User: A methionine sits on one of the helices that form the binding site of this target, a carrier domain-containing protein from Polynucleobacter. How does a minibinder meet that site?

Target: MLTFDNIISLIQDSLDGLYSASMIESKIQISDNTPLFGGQSNIDSMCFVALITDVEDGLCRSTGKDVFVVLSDIEELYPDSPVLTAGMLANYLVSLGND

Starting binder: SEVVTAEFLLEFFHLLKKEHPKFGRAFKKFLPFAHNFREENYPLPGEEFTVSSVREAMIEFVEENPHLKKFEKIFLEFFDKFVKENPN

Computed backbone of the complex, before any changes:
Amino acid sequence: MLTFDNIISLIQDSLDGLYSASMIESKIQISDNTPLFGGQSNIDSMCFVALITDVEDGLCRSTGKDVFVVLSDIEELYPDSPVLTAGMLANYLVSLGND
Amino acid sequence: SEVVTAEFLLEFFHLLKKEHPKFGRAFKKFLPFAHNFREENYPLPGEEFTVSSVREAMIEFVEENPHLKKFEKIFLEFFDKFVKENPN
């Protein structure tokens, strides 16, 4: 049921929400390589948690199941990356949501 | 003071949602409040939250949202227990 593009759209909607809540200063238009956390990301830990929890809620609405992101599982998928990108998160969520 | 990581906060969120599901909505509103509270009161750029600063933001959040006052004790006790059980 979940597709990569559906999840990218959900991440985009959540970032737009952070902007509307004044948690980030500028709208972020994402691509696969847009950094969300770590490295060159401008998003602090509180904003990142807000993003992740909003994405989890969106997935719950579309799938009817509670989704809980486990950051260490993402690190296992991308062990050499200093940054989490939108594409990485979406790939993880496609795998998690279609189990 | 101990730094509160994104992983720590997310784990706290997940546990709170499971144990006290009626607080989940209030906690989503807490996140932008806590972000702005830190910006206004502990203005070290790039600094992560500490356990102390998250707790202070929780108290202030309840003060600005009086309908939540009856939940303040439960919320703070749950956070304090989580901190004690996760000492990193």

Advisor: The binder's second helix covers that methionine, Met46, near the target's acidic Asp44, Asp54 and Asp57. Its first helix lies along the target's Val49, Ile52, Thr53, Glu56, Phe68, Val69 and Leu71. All structures and outcomes here are model predictions, untested by experiment. Each trial makes swaps in the template, the best binder so far.

User: Would Glu2→Asn with His14→Arg be preferred over the template?

Advisor: No, the template is predicted to bind far better. Position 2 has no steady contact either way. His14 hydrogen-bonds to the target's Glu56 and rests against Phe68 and Val69, while arginine keeps only Phe68, which probably explains the loss.

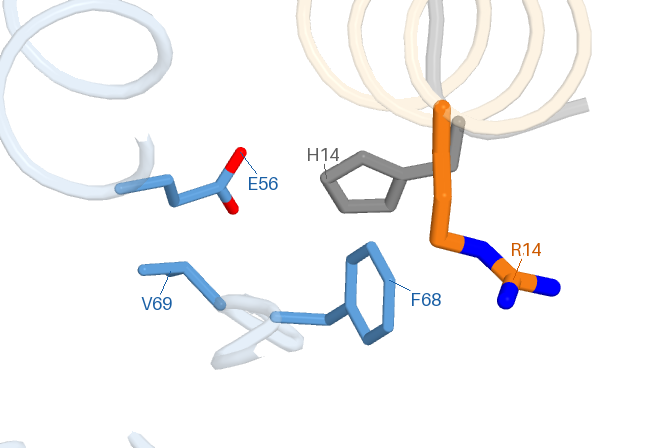
His14→Arg by Glu56, Phe68 and Val69, with the old side chain gray, the new one orange and target residues blue. Dashes in these pictures mark polar contacts in a single prediction; the text follows the consensus of the predictions, so the two can differ.

User: Is Ala6→Gly with Leu10→Glu an improvement?

Advisor: No, a large predicted step backward, with no reliable docking. Ala6 touches the target's Phe37 and Ser45, and Leu10 nestles among Val49, Ile52, Val69 and Leu71. Glycine may loosen the helix, and glutamate would put a charge in a greasy patch.

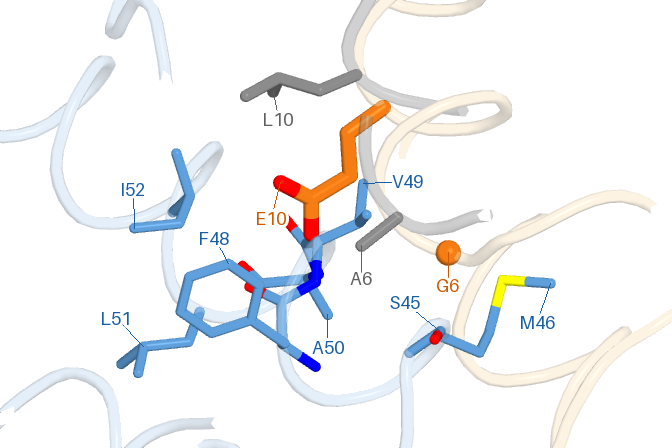
Ala6→Gly and Leu10→Glu overlaid on the template's pose, near target Ser45, Val49 and Ile52.

User: What would you anticipate from Leu10→Asp, Pro32→Arg and Phe49→Arg?

Advisor: A steep predicted decline, and the binder finds no convincing position. Charges replace nonpolar contacts with Leu10's patch and with the target's Met23 and Met46, respectively. Any of these could be responsible.

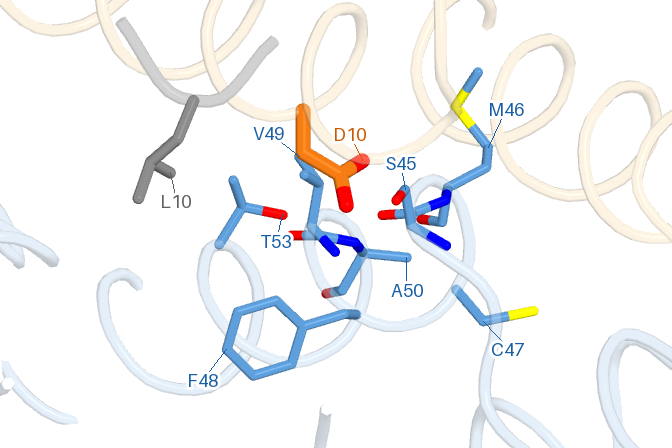
Leu10→Asp overlaid on the template's pose, near target Phe48, Val49 and Thr53.

User: What's the verdict on Ala6→Val with Leu31→Trp?

Advisor: Neutral in the model, so the template stays. Valine additionally reaches the target's Phe48, Val49 and Leu71, and tryptophan keeps leucine's contacts while hydrogen-bonding to Thr53. However, the binder's Leu9 loses target Met46 and Leu10 loses Val69, perhaps cancelling the gains.

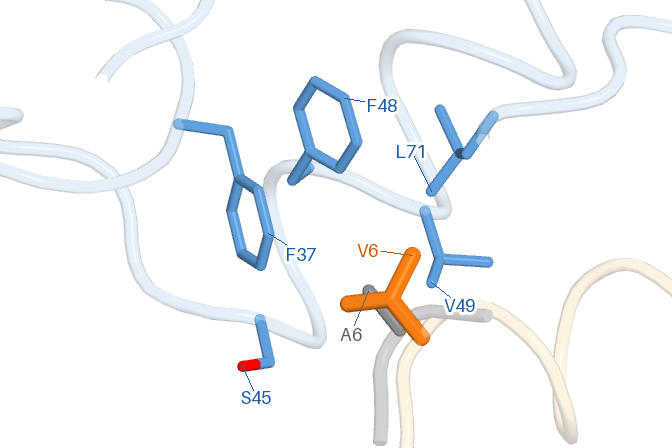
Ala6→Val among target Phe37, Ser45, Phe48, Val49 and Leu71.

User: Up, down or flat after His14→Val and Glu48→Ser?

Advisor: Predicted binding goes far down, with no trustworthy pose. Valine cannot make histidine's hydrogen bond to the target's Glu56, and serine may be too short to replace the binder's Glu48 in bonding to target Ser45.

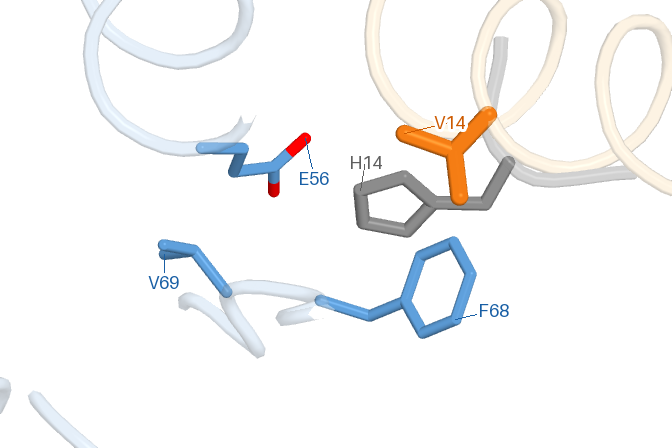
His14→Val overlaid on the template's pose, by target Glu56, Phe68 and Val69.

User: Will Ala6→Leu, His14→Arg and Lys17→Ile bind worse?

Advisor: Yes, far worse by prediction. The binder shifts, and although Arg14 pairs with the target's Glu56, Leu6 only grazes Ser45 and Met46, and Ile17 gives up lysine's salt bridge to Asp57. The binder's Leu9 also loses target Met46 and Val49, so one new ion pair apparently cannot repay the disrupted packing.

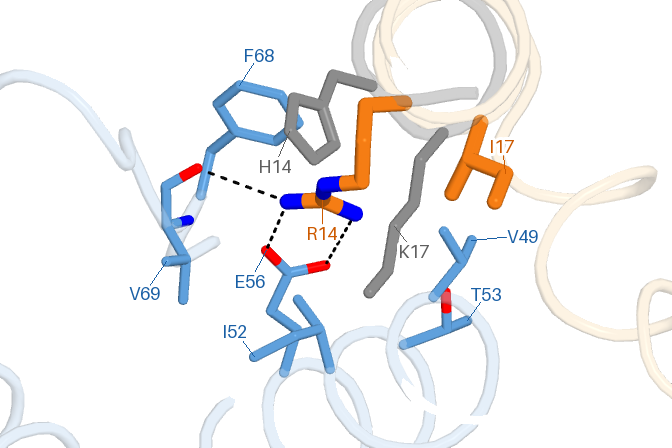
His14→Arg and Lys17→Ile near target Thr53, Glu56 and Phe68, with the old binder overlaid on the new pose.

User: Would Lys28→Asn with Arg38→Tyr be preferred?

Advisor: No, the template is expected to bind better. Lys28 bridges the target's Asp54 and Asp57, whereas asparagine only hydrogen-bonds to Asp57. Tyrosine drops Arg38's salt bridge to target Asp44. Removing positive charge beside these acids plausibly costs binding.

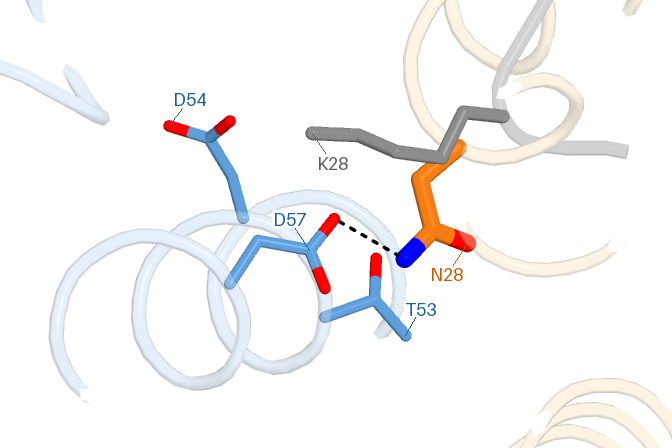
Lys28→Asn by target Thr53, Asp54 and Asp57.

User: Do Ala34→Thr, Arg38→Tyr and Phe49→Leu improve on the template?

Advisor: Yes, a predicted improvement, and this becomes the template. The contacts don't explain it: positions 34 and 49 loosen their hold on the target's Met46 and the Asp44 bridge disappears, though the binder's His35 gains Met46 and Pro32 gains Ala21. Since Tyr38 appears here too, losing Lys28 looks the likelier problem in the previous trial.

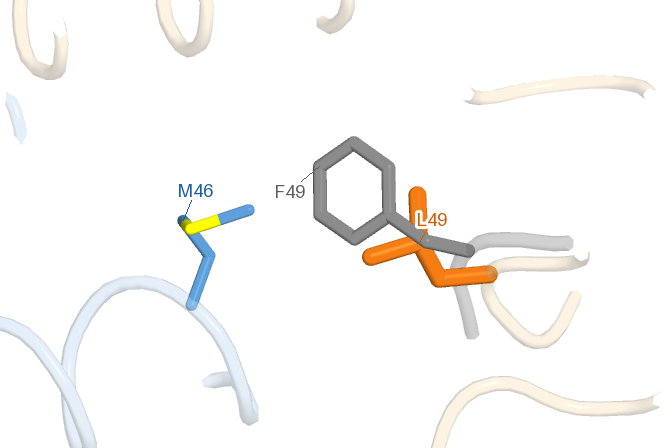
Phe49→Leu beside target Met46.

User: What would you anticipate from Leu9→Val with Phe13→Ser?

Advisor: A large predicted decline. Valine keeps the target's Met46 and Val49 but loses Ser45. Phe13 covers target Val49 and Thr53, while serine merely brushes Thr53. Shrinking both probably leaves the middle of the interface underfilled.

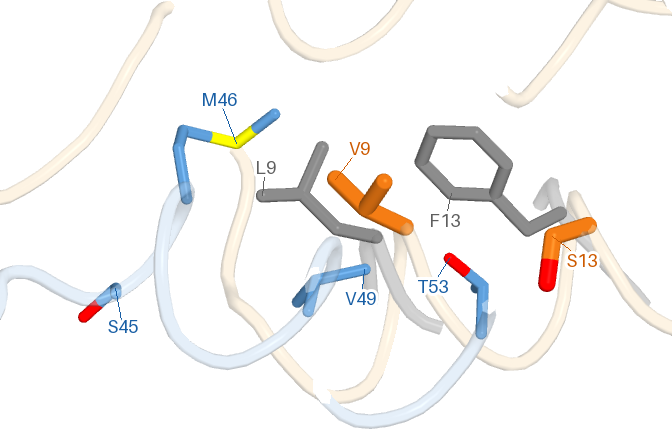
Leu9→Val and Phe13→Ser by target Ser45, Met46, Val49 and Thr53.

User: And the verdict on Leu9→Lys with Lys18→Asn?

Advisor: Strongly unfavourable in the model, with no dependable docking. Lysine would bring a charge against the target's nonpolar Met46 and Val49, and asparagine lacks the long chain that Lys18 lays on target Phe68.

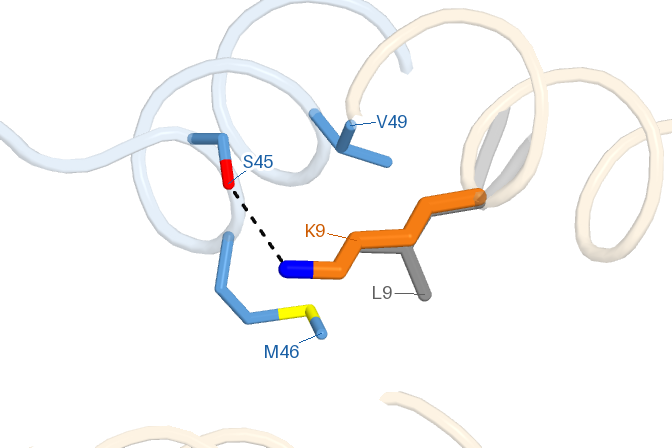
Leu9→Lys by target Ser45, Met46 and Val49.

User: Up, down or flat with Leu10→Ala and His14→Lys?

Advisor: Sharply down, the model says, and no pose is convincing. Alanine would leave a gap among the target's Ile52, Val69 and Leu71. Lysine could complement target Glu56, but lacks the flat ring that histidine sets against Phe68.

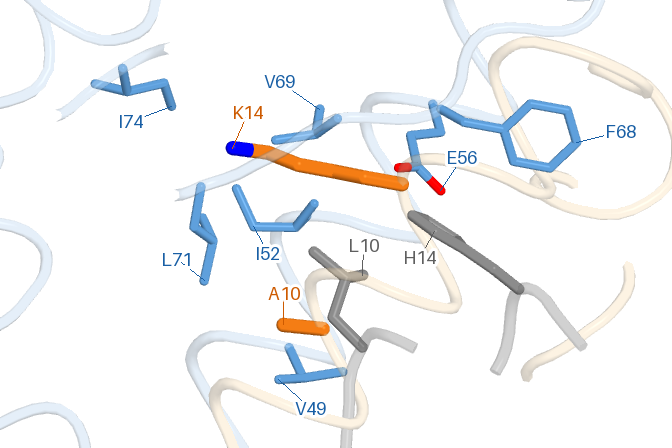
Leu10→Ala and His14→Lys overlaid on the template's pose, near target Ile52, Glu56, Phe68 and Leu71.

User: Is Thr5→Ile with Phe13→Tyr going to bind worse?

Advisor: No, it is predicted to bind better and becomes the template. Isoleucine reaches the target's Ser45, where threonine has no steady contact. Tyrosine leaves target Val49 but stays on Thr53 and hydrogen-bonds to Asp57, which the binder's Lys17 releases. The binder's Glu2 also engages target Phe37 and Ser45. Either swap could account for the gain.

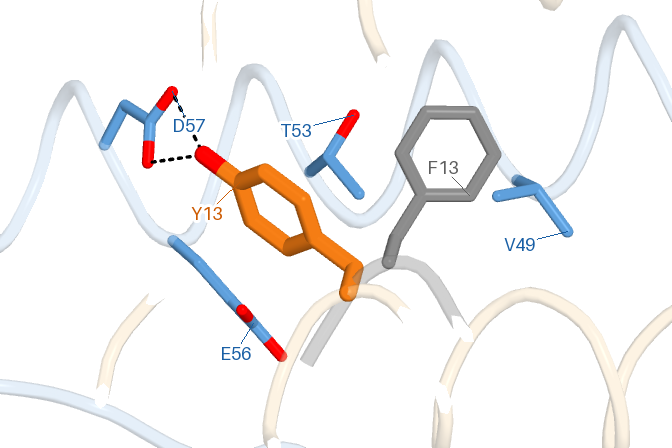
Phe13→Tyr by target Val49, Thr53, Glu56 and Asp57.

User: Would Glu2→Met with Thr34→Ala be preferred?

Advisor: No, neither version is predicted to bind better, so the template stays. Methionine loses glutamate's side-chain hydrogen bonds to the target's Ser45, but keeps the backbone bond and Phe37, and adds Asp44. Alanine only skims target Met46, which threonine now touches. These edge contacts seem negotiable.

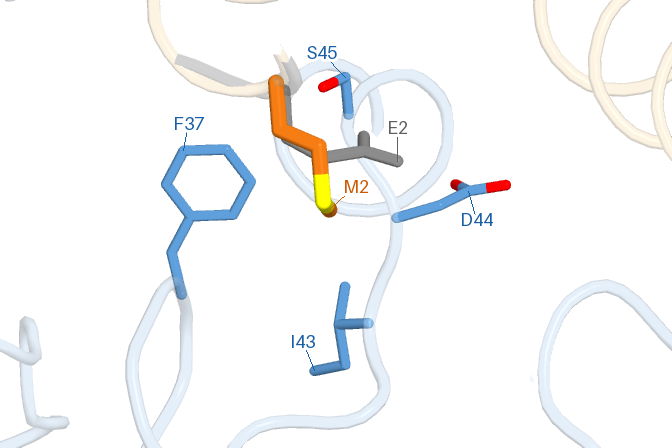
Glu2→Met near target Phe37, Asp44 and Ser45.

User: Is Gly24→Leu with Pro43→Ser an improvement?

Advisor: No, the predictions are roughly equal, and neither swap is kept. Neither the helix position nor the loop position steadily touches the target, before or after, which fits the lack of effect.

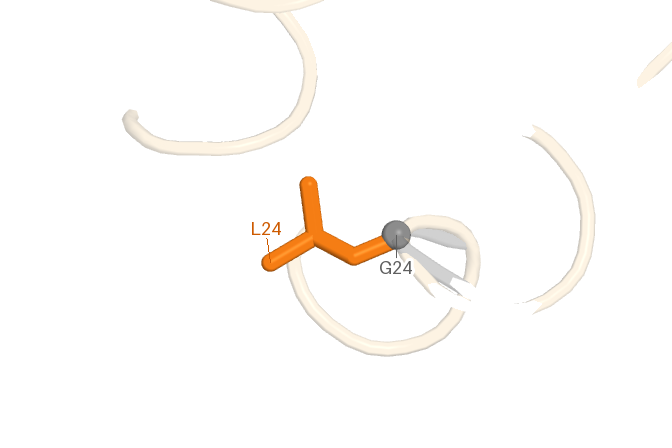
Gly24→Leu, with no target residue close enough to draw.

User: What would you expect from Tyr13→Phe with Lys17→Leu?

Advisor: A large predicted decline. Phenylalanine trades the target's Thr53 and the Asp57 hydrogen bond for Val49. Lys17 in this template bridges target Glu56, bonds to the Val67 backbone and leans on Phe68, and leucine does none of this. Both swaps remove polar partners from an acidic stretch, the likely cause.

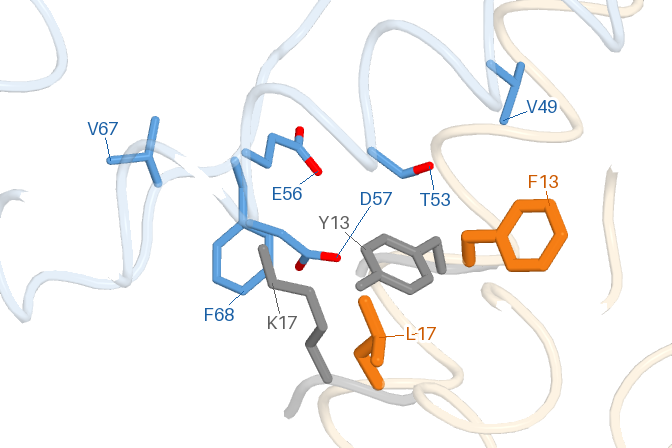
Tyr13→Phe and Lys17→Leu near target Thr53, Glu56, Asp57 and Phe68.

User: What's the verdict on Glu2→Trp, Glu7→Met and His14→Arg?

Advisor: Unfavourable, with much weaker predicted binding. Tryptophan loses the bonds to the target's Ser45. Methionine removes a like charge near target Glu75 but hardly reaches Leu71. Arginine bridges target Glu56 while the binder's Lys17 moves off it, and Leu10 loses target Val69. Arginine may be displacing its neighbours' contacts more than adding to them.

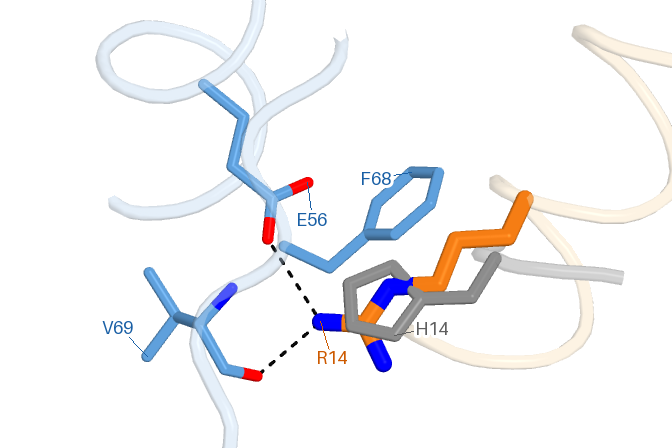
His14→Arg by target Glu56, Phe68 and Val69.

User: Up, down or flat after Tyr38→Arg and Leu49→Phe?

Advisor: Up, by prediction, making this the template. Both swaps restore starting residues. Phenylalanine reaches the target's Met46, which leucine misses, and aromatic rings pair well with methionine. Arginine lies on Met46 as tyrosine does in the outgoing template, without regaining the Asp44 bridge. The ring is a plausible cause, but is not isolated.

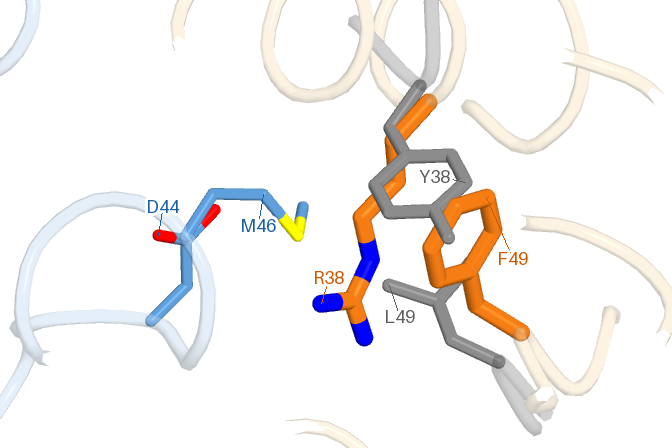
Tyr38→Arg and Leu49→Phe by target Asp44 and Met46.

User: Will Leu10→Lys with Tyr13→Phe bind worse?

Advisor: Yes, far worse in the model, with no credible docking. Lysine would bury a charge among the target's Ile52, Val69 and Leu71, and phenylalanine lacks the hydroxyl that bonds to Asp57.

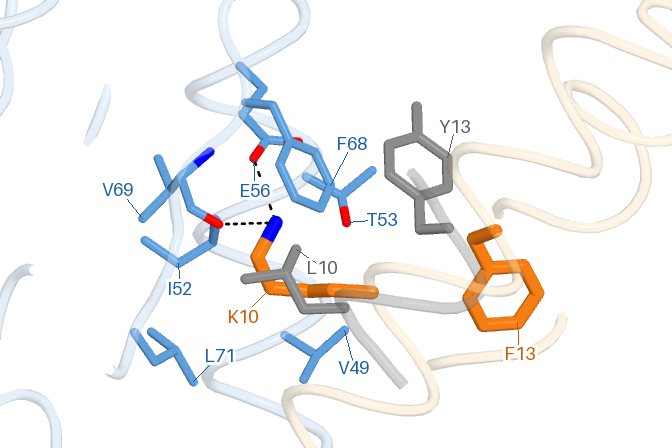
Leu10→Lys and Tyr13→Phe overlaid on the template's pose, near target Ile52, Thr53, Val69 and Leu71.

User: Would Leu10→Met with Lys17→Trp be preferred?

Advisor: No, predicted binding is about equal, so the template stays. Methionine keeps leucine's contacts and adds the target's Val49. Tryptophan gives up the bridge to target Glu56 but spreads across Asp57, Cys60, Asp66 and Phe68, hydrogen-bonding to Asp66. That broad contact may offset the lost charge.

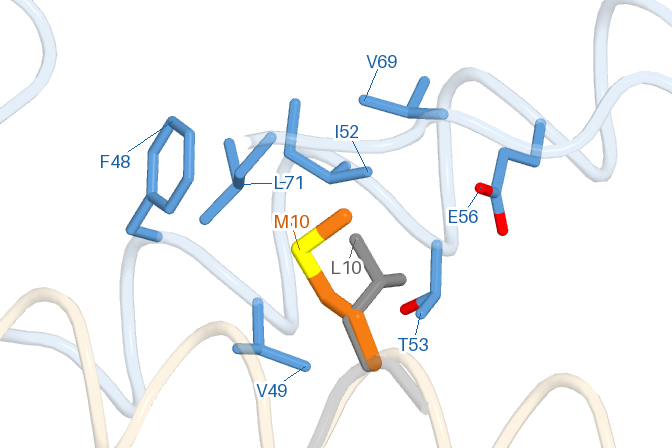
Leu10→Met among target Val49, Ile52, Val69 and Leu71.

User: Which design comes out best?

Advisor: The current template, which differs from the start by Thr5→Ile, Phe13→Tyr and Ala34→Thr. It is predicted to bind far better, with a confidently modelled interface.

Final binder: SEVVIAEFLLEFYHLLKKEHPKFGRAFKKFLPFTHNFREENYPLPGEEFTVSSVREAMIEFVEENPHLKKFEKIFLEFFDKFVKENPN

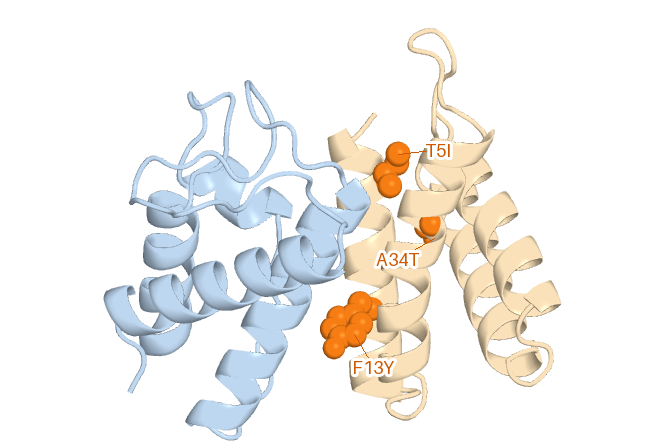
The final complex, with the target pale blue, the binder pale orange and side chains that differ from the start as orange spheres.

User: What does this target want from a binder?

Advisor: Every trial combines swaps, so single-position lessons are inferences. The predictions favor a sizeable nonpolar side chain at binder position 10, leucine or methionine, against the target's Ile52, Val69 and Leu71. They also favor nonpolar cover for target Met46 and Val49, supplied by the binder's Leu9 and Leu31, with Phe49 on Met46.

Along the target's acidic stretch, they favor hydrogen-bond donors with some bulk: binder Tyr13 for Asp57, His14 for Glu56 and Phe68, and Lys28 for Asp54 and Asp57. Position 17 suits lysine, and possibly tryptophan.

Avoid charged or small residues at binder positions 9 and 10, serine at 13, and leucine or isoleucine at 17. Keep His14, since every variant replacing it is predicted to bind far worse, even when arginine forms a salt bridge.